User: A tryptophan on one of the target's helices sits amid the site that this 64-residue minibinder covers. The target is a DUF4440 domain-containing protein from an unclassified Pseudonocardia.

Target: MVMNPTLADPSPGAALIHALAGADRDAARGLLAPDLVFRALLPPLVVELDDRERVLDLLAGWFPPGGVEELEEVGSGTVLDRHRVSYRVRWHDAAGDRFVFEQQAYYDVGDAGITWMHLLCTGHRSLPEKGER

Starting binder: NKGLSKREKKEMIVNLKPFAFVLSIILEAQGDKMSEEKKEKIKSEIESLLKKIEELEEEIKAMQ

The two are predicted to dock like this:
């Protein structure tokens, strides 16, 4: 029997971001190789990790503890053999003040999941009140 | 007003908190491979960030 290669699953990067936005750590863990090589540029820090659980700590902790107001997948695709995902997350604090961050990641995929990822983040920026102009 | 607005101070807070958190992760992930001097520097930086956050929160409260 031959597998049909035309079935389109969500990219691993997109699946990861949706899992993180939904606070589904088990789903996110399943998308990462146990010893992936991870690097993030978070001004002014450069973070390098090689342990799936520490990467999950970082990624999950970057998302707001009160939950996400809106997850926007800005783009995804491939540049040569390297995968790419870009997304924007809107959220608000308990007082109702709204914020946004955007991240862009390049990553590789192997048999055990994402094996390599370099991520850039804008940091958090203020937004006007929802529905105001 | 002189200095930073309430909005600008809140924006600083929401960025400083995850920076302190990220430093905590670095300490946990790589602490057994660090000198005691480097670990102490990171701990001191975390304390400084937390103190700055507290100062900003008090400044915002005073602007009511």
């Amino acid at each position: 029997m031959v597998m049909n290669p035309t079935l389109a699953d969500p990219s691993p990067g997109a699946a990861l971001i949706h899992a993180l936005a939904g606070a589904d750590r088990d789903a996110a863990r399943g998308l990462l190789a146990p010893d992936l090589v991870f690097r993030a540029l978070l001004p002014p820090l450069v973070v390098e990790l090689d342990d799936r659980e520490r990467v999950l700590d970082l990624l999950a902790g970057w998302f707001p503890p009160g939950g996400v107001e809106e997850l926007e997948e800005v783009g995804s695709g491939t540049v040569l053999d390297r995968h790419r995902v870009s997304y924007r997350v809107r959220w608000h604090d308990a007082a109702g003040d709204r914020f946004v961050f955007e991240q862009q990641a390049y990553y590789d995929v192997g048999d055990a999941g994402i094996t390599w990822m370099h991520l850039l983040c804008t940091g958090h920026r203020s937004l006007p009140e929802k529905g105001e102009r | 007003n002189k200095g930073l607005s309430k909005r600008e101070k809140k924006e600083m807070i929401v960025n400083l908190k995850p920076f302190a958190f990220v430093l905590s992760i670095i300490l946990e992930a790589q602490g057994d491979k660090m000198s005691e001097e480097k670990k102490e520097k990171i701990k001191s930086e975390i304390e400084s960030l937390l103190k700055k956050i507290e100062e900003l929160e008090e400044e915002i409260k005073a602007m009511q």

How do they meet?

Reply: The binder's first helix crosses that tryptophan, target W62, and the nonpolar residues around it, meeting charged groups at either end. Every structure here, and every verdict on binding, comes from computation rather than measurement.

User: The first step is K10N+L23M. Binder K10 forms a salt bridge with target D97, and binder L23 rests on target L45.

Reply: Predicted binding is weaker. The model cannot place this variant reliably; losing the charge pair may contribute, but either edit could be responsible.

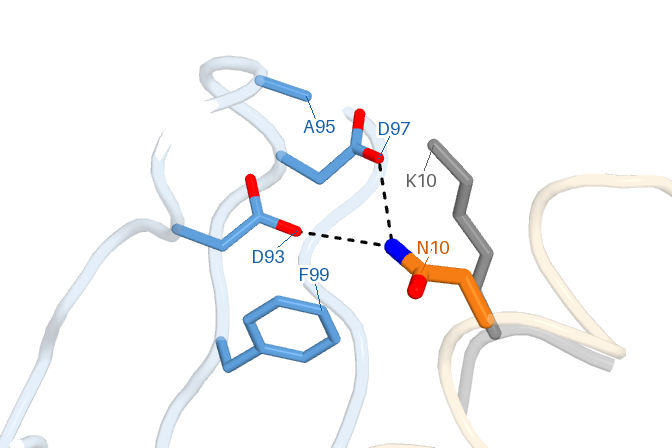
K10N near target D93, D97 and F99, with the old side chain gray, the new one orange and target residues blue. Throughout, dashed lines are the polar contacts of just the one model drawn; some don't hold up in repeat predictions, and the text doesn't count them.

User: What about V14I? The valine nestles against target W91, F99 and H124.

Reply: The modelled interaction gets weaker. Isoleucine keeps those partners, so the contacts offer no explanation; perhaps the aromatic cluster has little spare room.

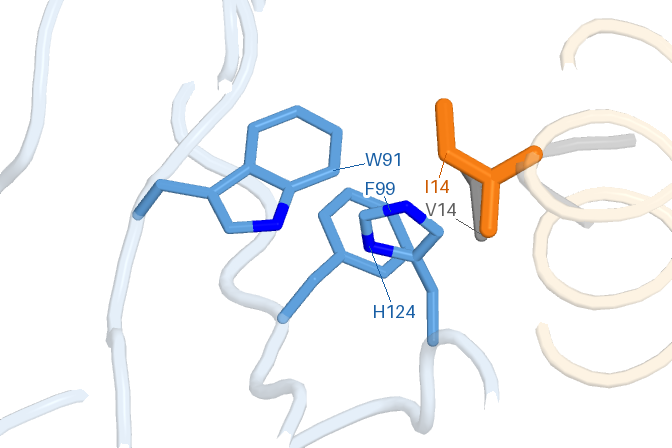
V14I beside target W91, F99 and H124.

User: And N15T+L23G? The asparagine hydrogen-bonds to target H124's backbone, while the leucine covers target L45.

Reply: The pair is predicted to be strongly deleterious, with no dependable placement. Threonine may miss the hydrogen bond, and glycine removes a side chain and tends to loosen helices.

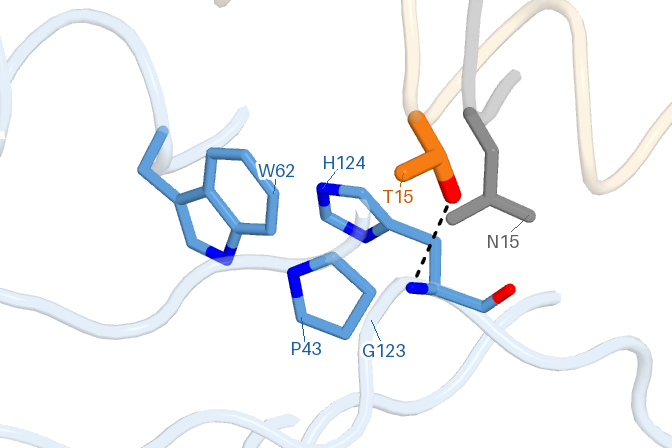
N15T near target W62, G123 and H124.

User: How does L23V fare alone, at that contact with target L45?

Reply: Predicted binding is weaker. The arrangement is uncertain, but the shorter valine plausibly reaches L45 less well.

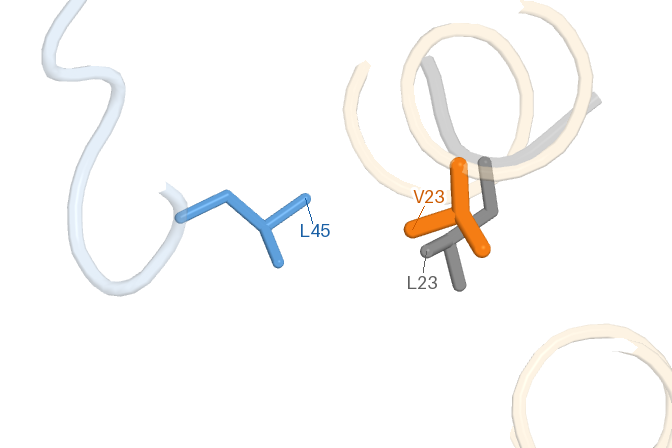
L23V beside target L45.

User: N15Y+L23I also alters the contacts with target H124 and L45. What happens?

Reply: The modelled interaction gets much weaker, and no clear binding mode emerges. Tyrosine may be too bulky to replace a small amide against the backbone, though isoleucine could share the blame.

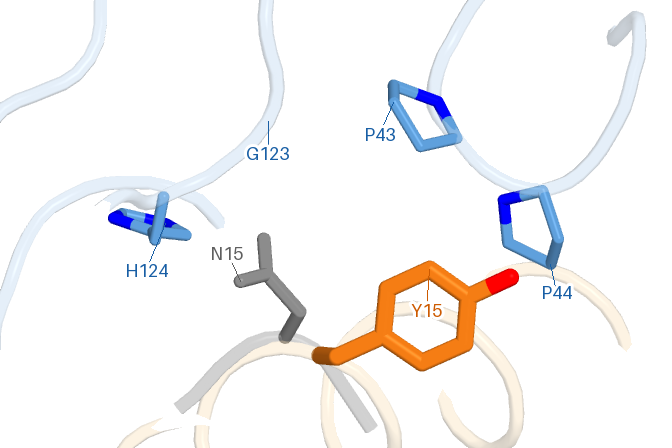
N15Y near target P43, P44 and H124.

User: Next is R7Y+V14A. The arginine lies against target S126, the valine in the target's aromatic cluster.

Reply: This is predicted to be neutral, so the start remains the running best. Tyrosine grazes target S126 and L127, and alanine retains only target F99. Position 14 seems to accept shrinking, unless the edits offset each other.

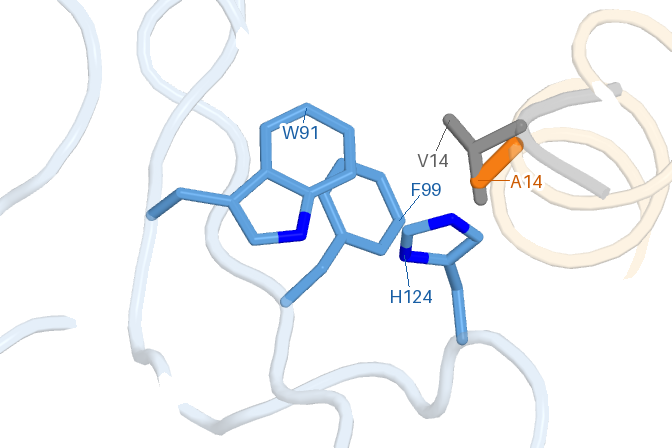
V14A beside target W91, F99 and H124.

User: What of E11S+V22D? The glutamate pairs with target R125 and bonds to S126's backbone; the valine contacts target L42, L45 and L58.

Reply: Predicted binding is far weaker, without a trustworthy structure. Burying a charge among leucines is a likely cost, although the serine's effect cannot be separated.

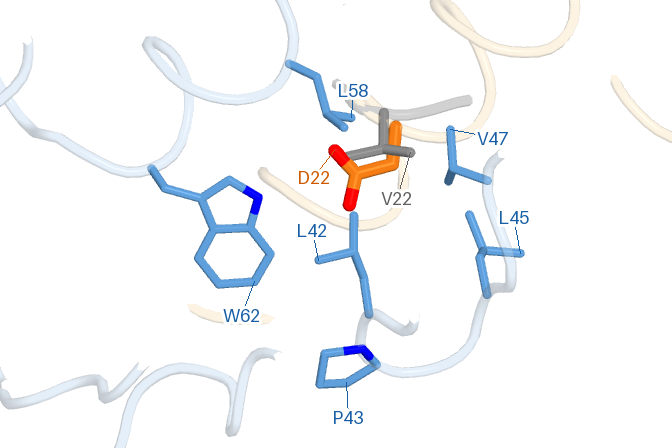
V22D among target L42, L45, L58 and W62.

User: And V22T, among those same leucines?

Reply: It is predicted to be beneficial and becomes the running best. Threonine keeps target L45 and L58 but loses L42, which leaves the gain unexplained. Being uncharged and shaped like valine probably helps it fit.

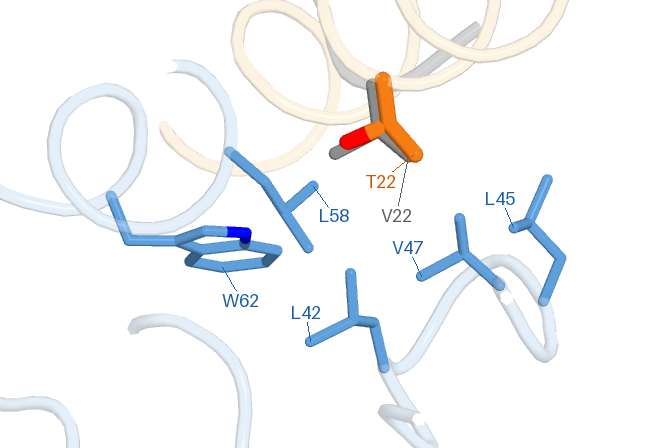
V22T among target L42, L45, L58 and W62.

User: On that background comes F21H+I25V. The phenylalanine touches target D57 and G61; the isoleucine touches target L49, R54, D57 and L58.

Reply: The modelled interaction gets stronger, and both edits carry forward. Histidine stays against G61 and hydrogen-bonds to D57's backbone, while valine keeps isoleucine's partners. A polar ring may suit this spot, but neither edit is isolated.

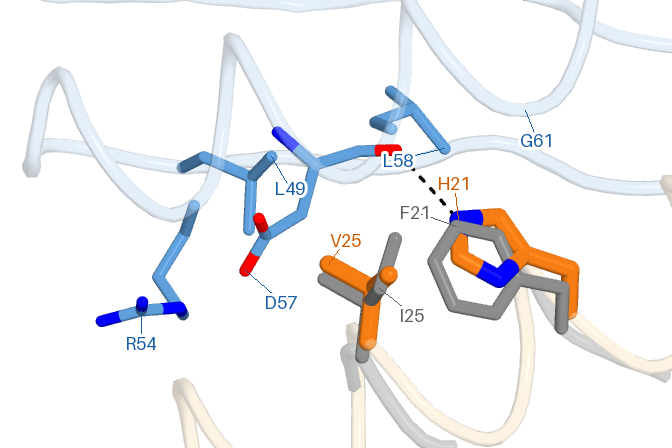
F21H+I25V with target L49, R54, D57, L58 and G61.

User: What does V14D+H21K do? It replaces the valine in the target's aromatic cluster and the histidine bonded to target D57.

Reply: Predicted binding is much weaker. Aspartate stays among the rings, where shedding water is probably costly for a charge. Lysine only brushes D57, and binder V25 loses target L58.

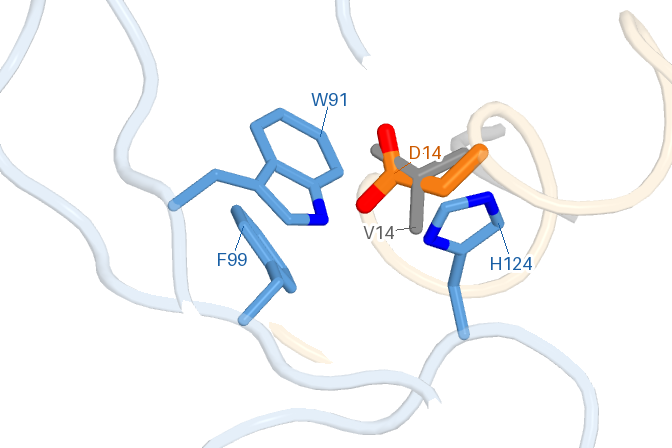
V14D beside target W91, F99 and H124.

User: How about E28H? The glutamate now forms a salt bridge with target R54 but sits near the like-charged target D57.

Reply: Predicted binding is about unchanged, and the edit is not kept. Histidine hydrogen-bonds to R54, which binder V25 no longer touches. Losing both attraction and repulsion may even out.

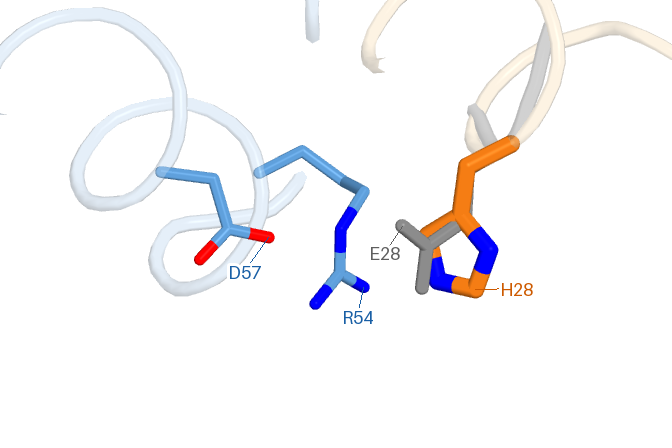
E28H beside target R54 and D57.

User: Consider F19M+V25Q. The phenylalanine covers target P44 and L45; the valine sits among target L49, R54, D57 and L58.

Reply: This step is predicted to be highly deleterious. Methionine holds only P44 and glutamine only D57, suggesting that the lost leucine contacts matter.

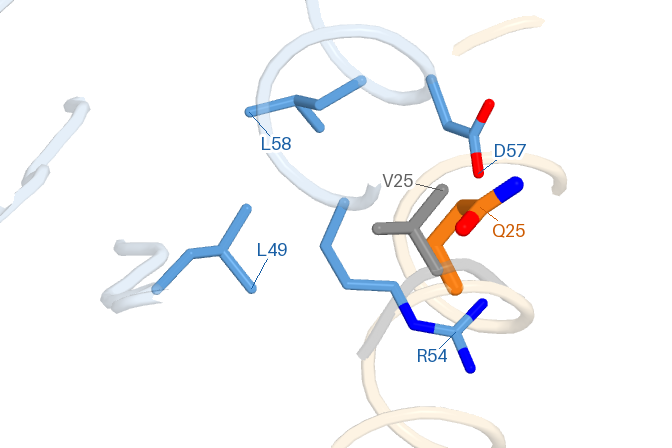
V25Q with target L49, R54, D57 and L58.

User: And R7E+V25A, changing the arginine on target S126 and that same valine?

Reply: The modelled interaction gets far weaker, and the binder's position is unresolved. Alanine may underfill the space by target L49 and L58; the charge reversal could also contribute.

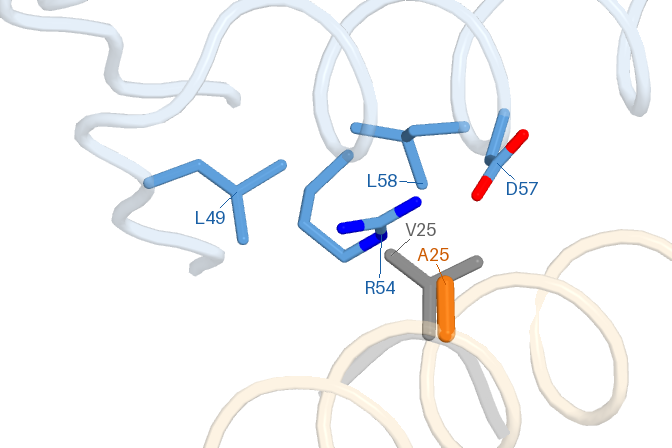
V25A laid onto the earlier design's pose, with target L49, R54, D57 and L58.

User: What about T22W+V25W? The threonine touches target L45 and L58, and the valine shares L58.

Reply: Predicted binding is much weaker, with no credible docking. Two tryptophans probably overcrowd a surface that accommodates compact side chains.

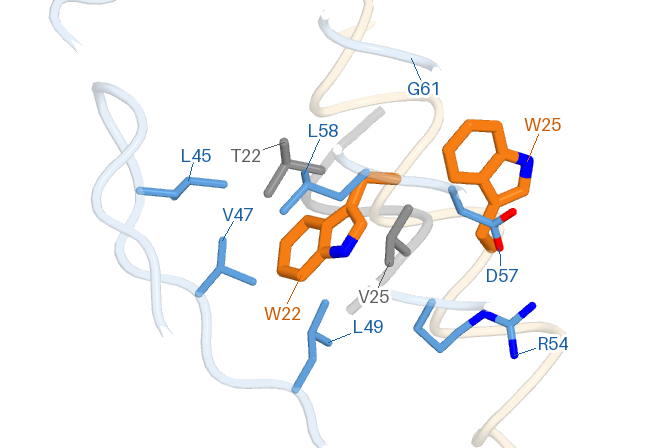
T22W+V25W near target L45, V47, L49 and L58.

User: K10Y+E28R edits the residues paired with target D97 and R54. The result?

Reply: It is predicted to be strongly deleterious. The binder shifts: tyrosine hydrogen-bonds to D97, and arginine skims target D57. Binder K17 gains a salt bridge to target D93, while binder E11 loses target R125. Repulsion between the new arginine and R54 may drive the move.

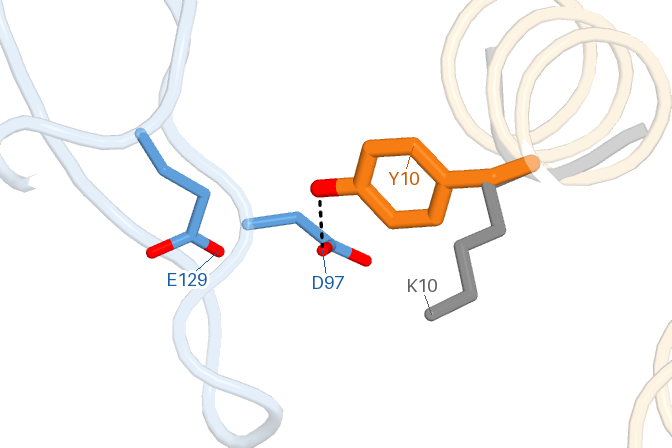
K10Y with target D97 and E129, the old binder laid onto the new pose.

User: And F19L, where the ring lies over target P44 and L45?

Reply: The modelled interaction holds about steady, so phenylalanine stays. Leucine reaches both partners, implying that nonpolar bulk suffices here.

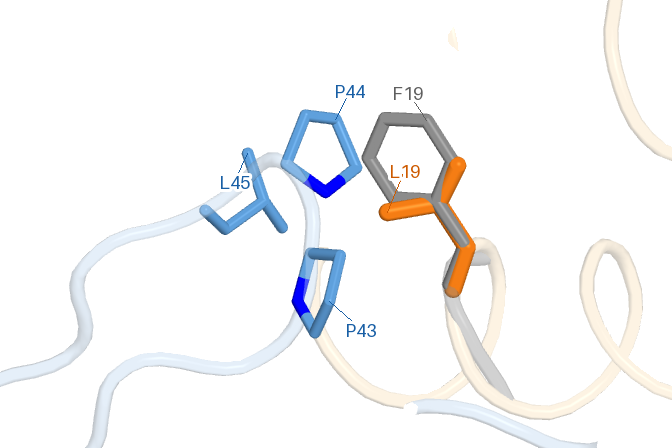
F19L beside target P43, P44 and L45.

User: How does K10W+E11N fare? The old residues form salt bridges with target D97 and R125.

Reply: Predicted binding is far weaker. Tryptophan hardly reaches D97, and asparagine makes only glancing contacts around R125. New hydrogen bonds, from binder R7 to target L127's backbone and binder T22 to target W62, apparently cannot compensate.

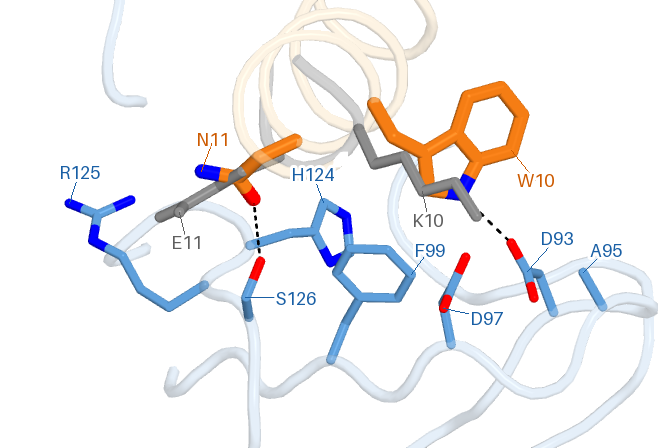
K10W+E11N near target D97, F99, H124 and R125.

User: What about E11T+P18M? The glutamate pairs with target R125, and the proline rests on target W62.

Reply: The modelled interaction gets stronger, and both edits are kept. Threonine touches R125 without a salt bridge, while methionine spans target L42, W62 and H124. Binder F19 gains target L42, and binder H21 and T22 hydrogen-bond to target L58's backbone and W62, respectively. Methionine plausibly fills more space and regularizes the helix, though its share is not isolated.

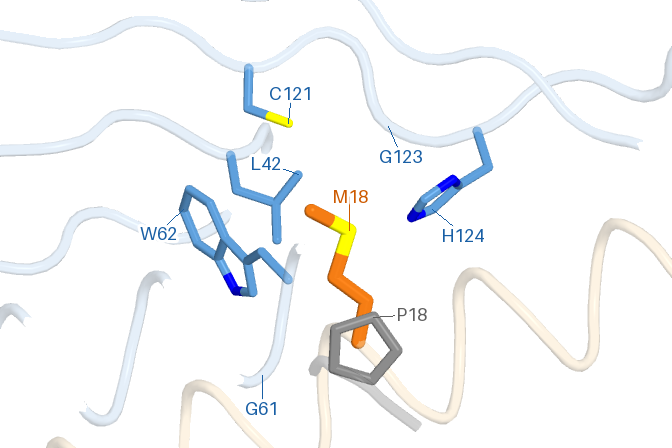
P18M among target L42, W62, C121 and H124.

User: Which design is best overall?

Reply: The one carrying E11T+P18M+F21H+V22T+I25V. Its predicted binding is far stronger than the start's, and its interface is modelled with confidence.

Final binder: NKGLSKREKKTMIVNLKMFAHTLSVILEAQGDKMSEEKKEKIKSEIESLLKKIEELEEEIKAMQ

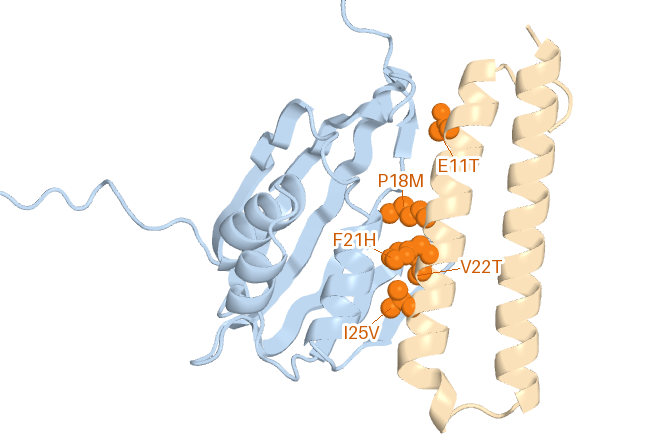
The final complex, with the target pale blue, the binder pale orange and changed side chains as orange spheres.

User: So what does this target want?

Reply: The predictions favor a helix with a closely fitted, mostly nonpolar face. On the binder, that means methionine at 18 against target W62, compact uncharged residues at 14, 22 and 25, nonpolar bulk at 19 and leucine at 23. Around these, they favor binder N15 and H21 for hydrogen bonds to the target's backbone and K10 opposite target D97, while position 11 can do without its charge.

They disfavor aspartate at 14 or 22, extra bulk at 14, shortening 23, alanine or glutamine at 25, and tryptophans at 22 and 25. Many of these preferences rest on paired edits, so the clearest are those seen singly: valine over isoleucine at 14, phenylalanine or leucine at 19, threonine over valine at 22, and leucine over valine at 23.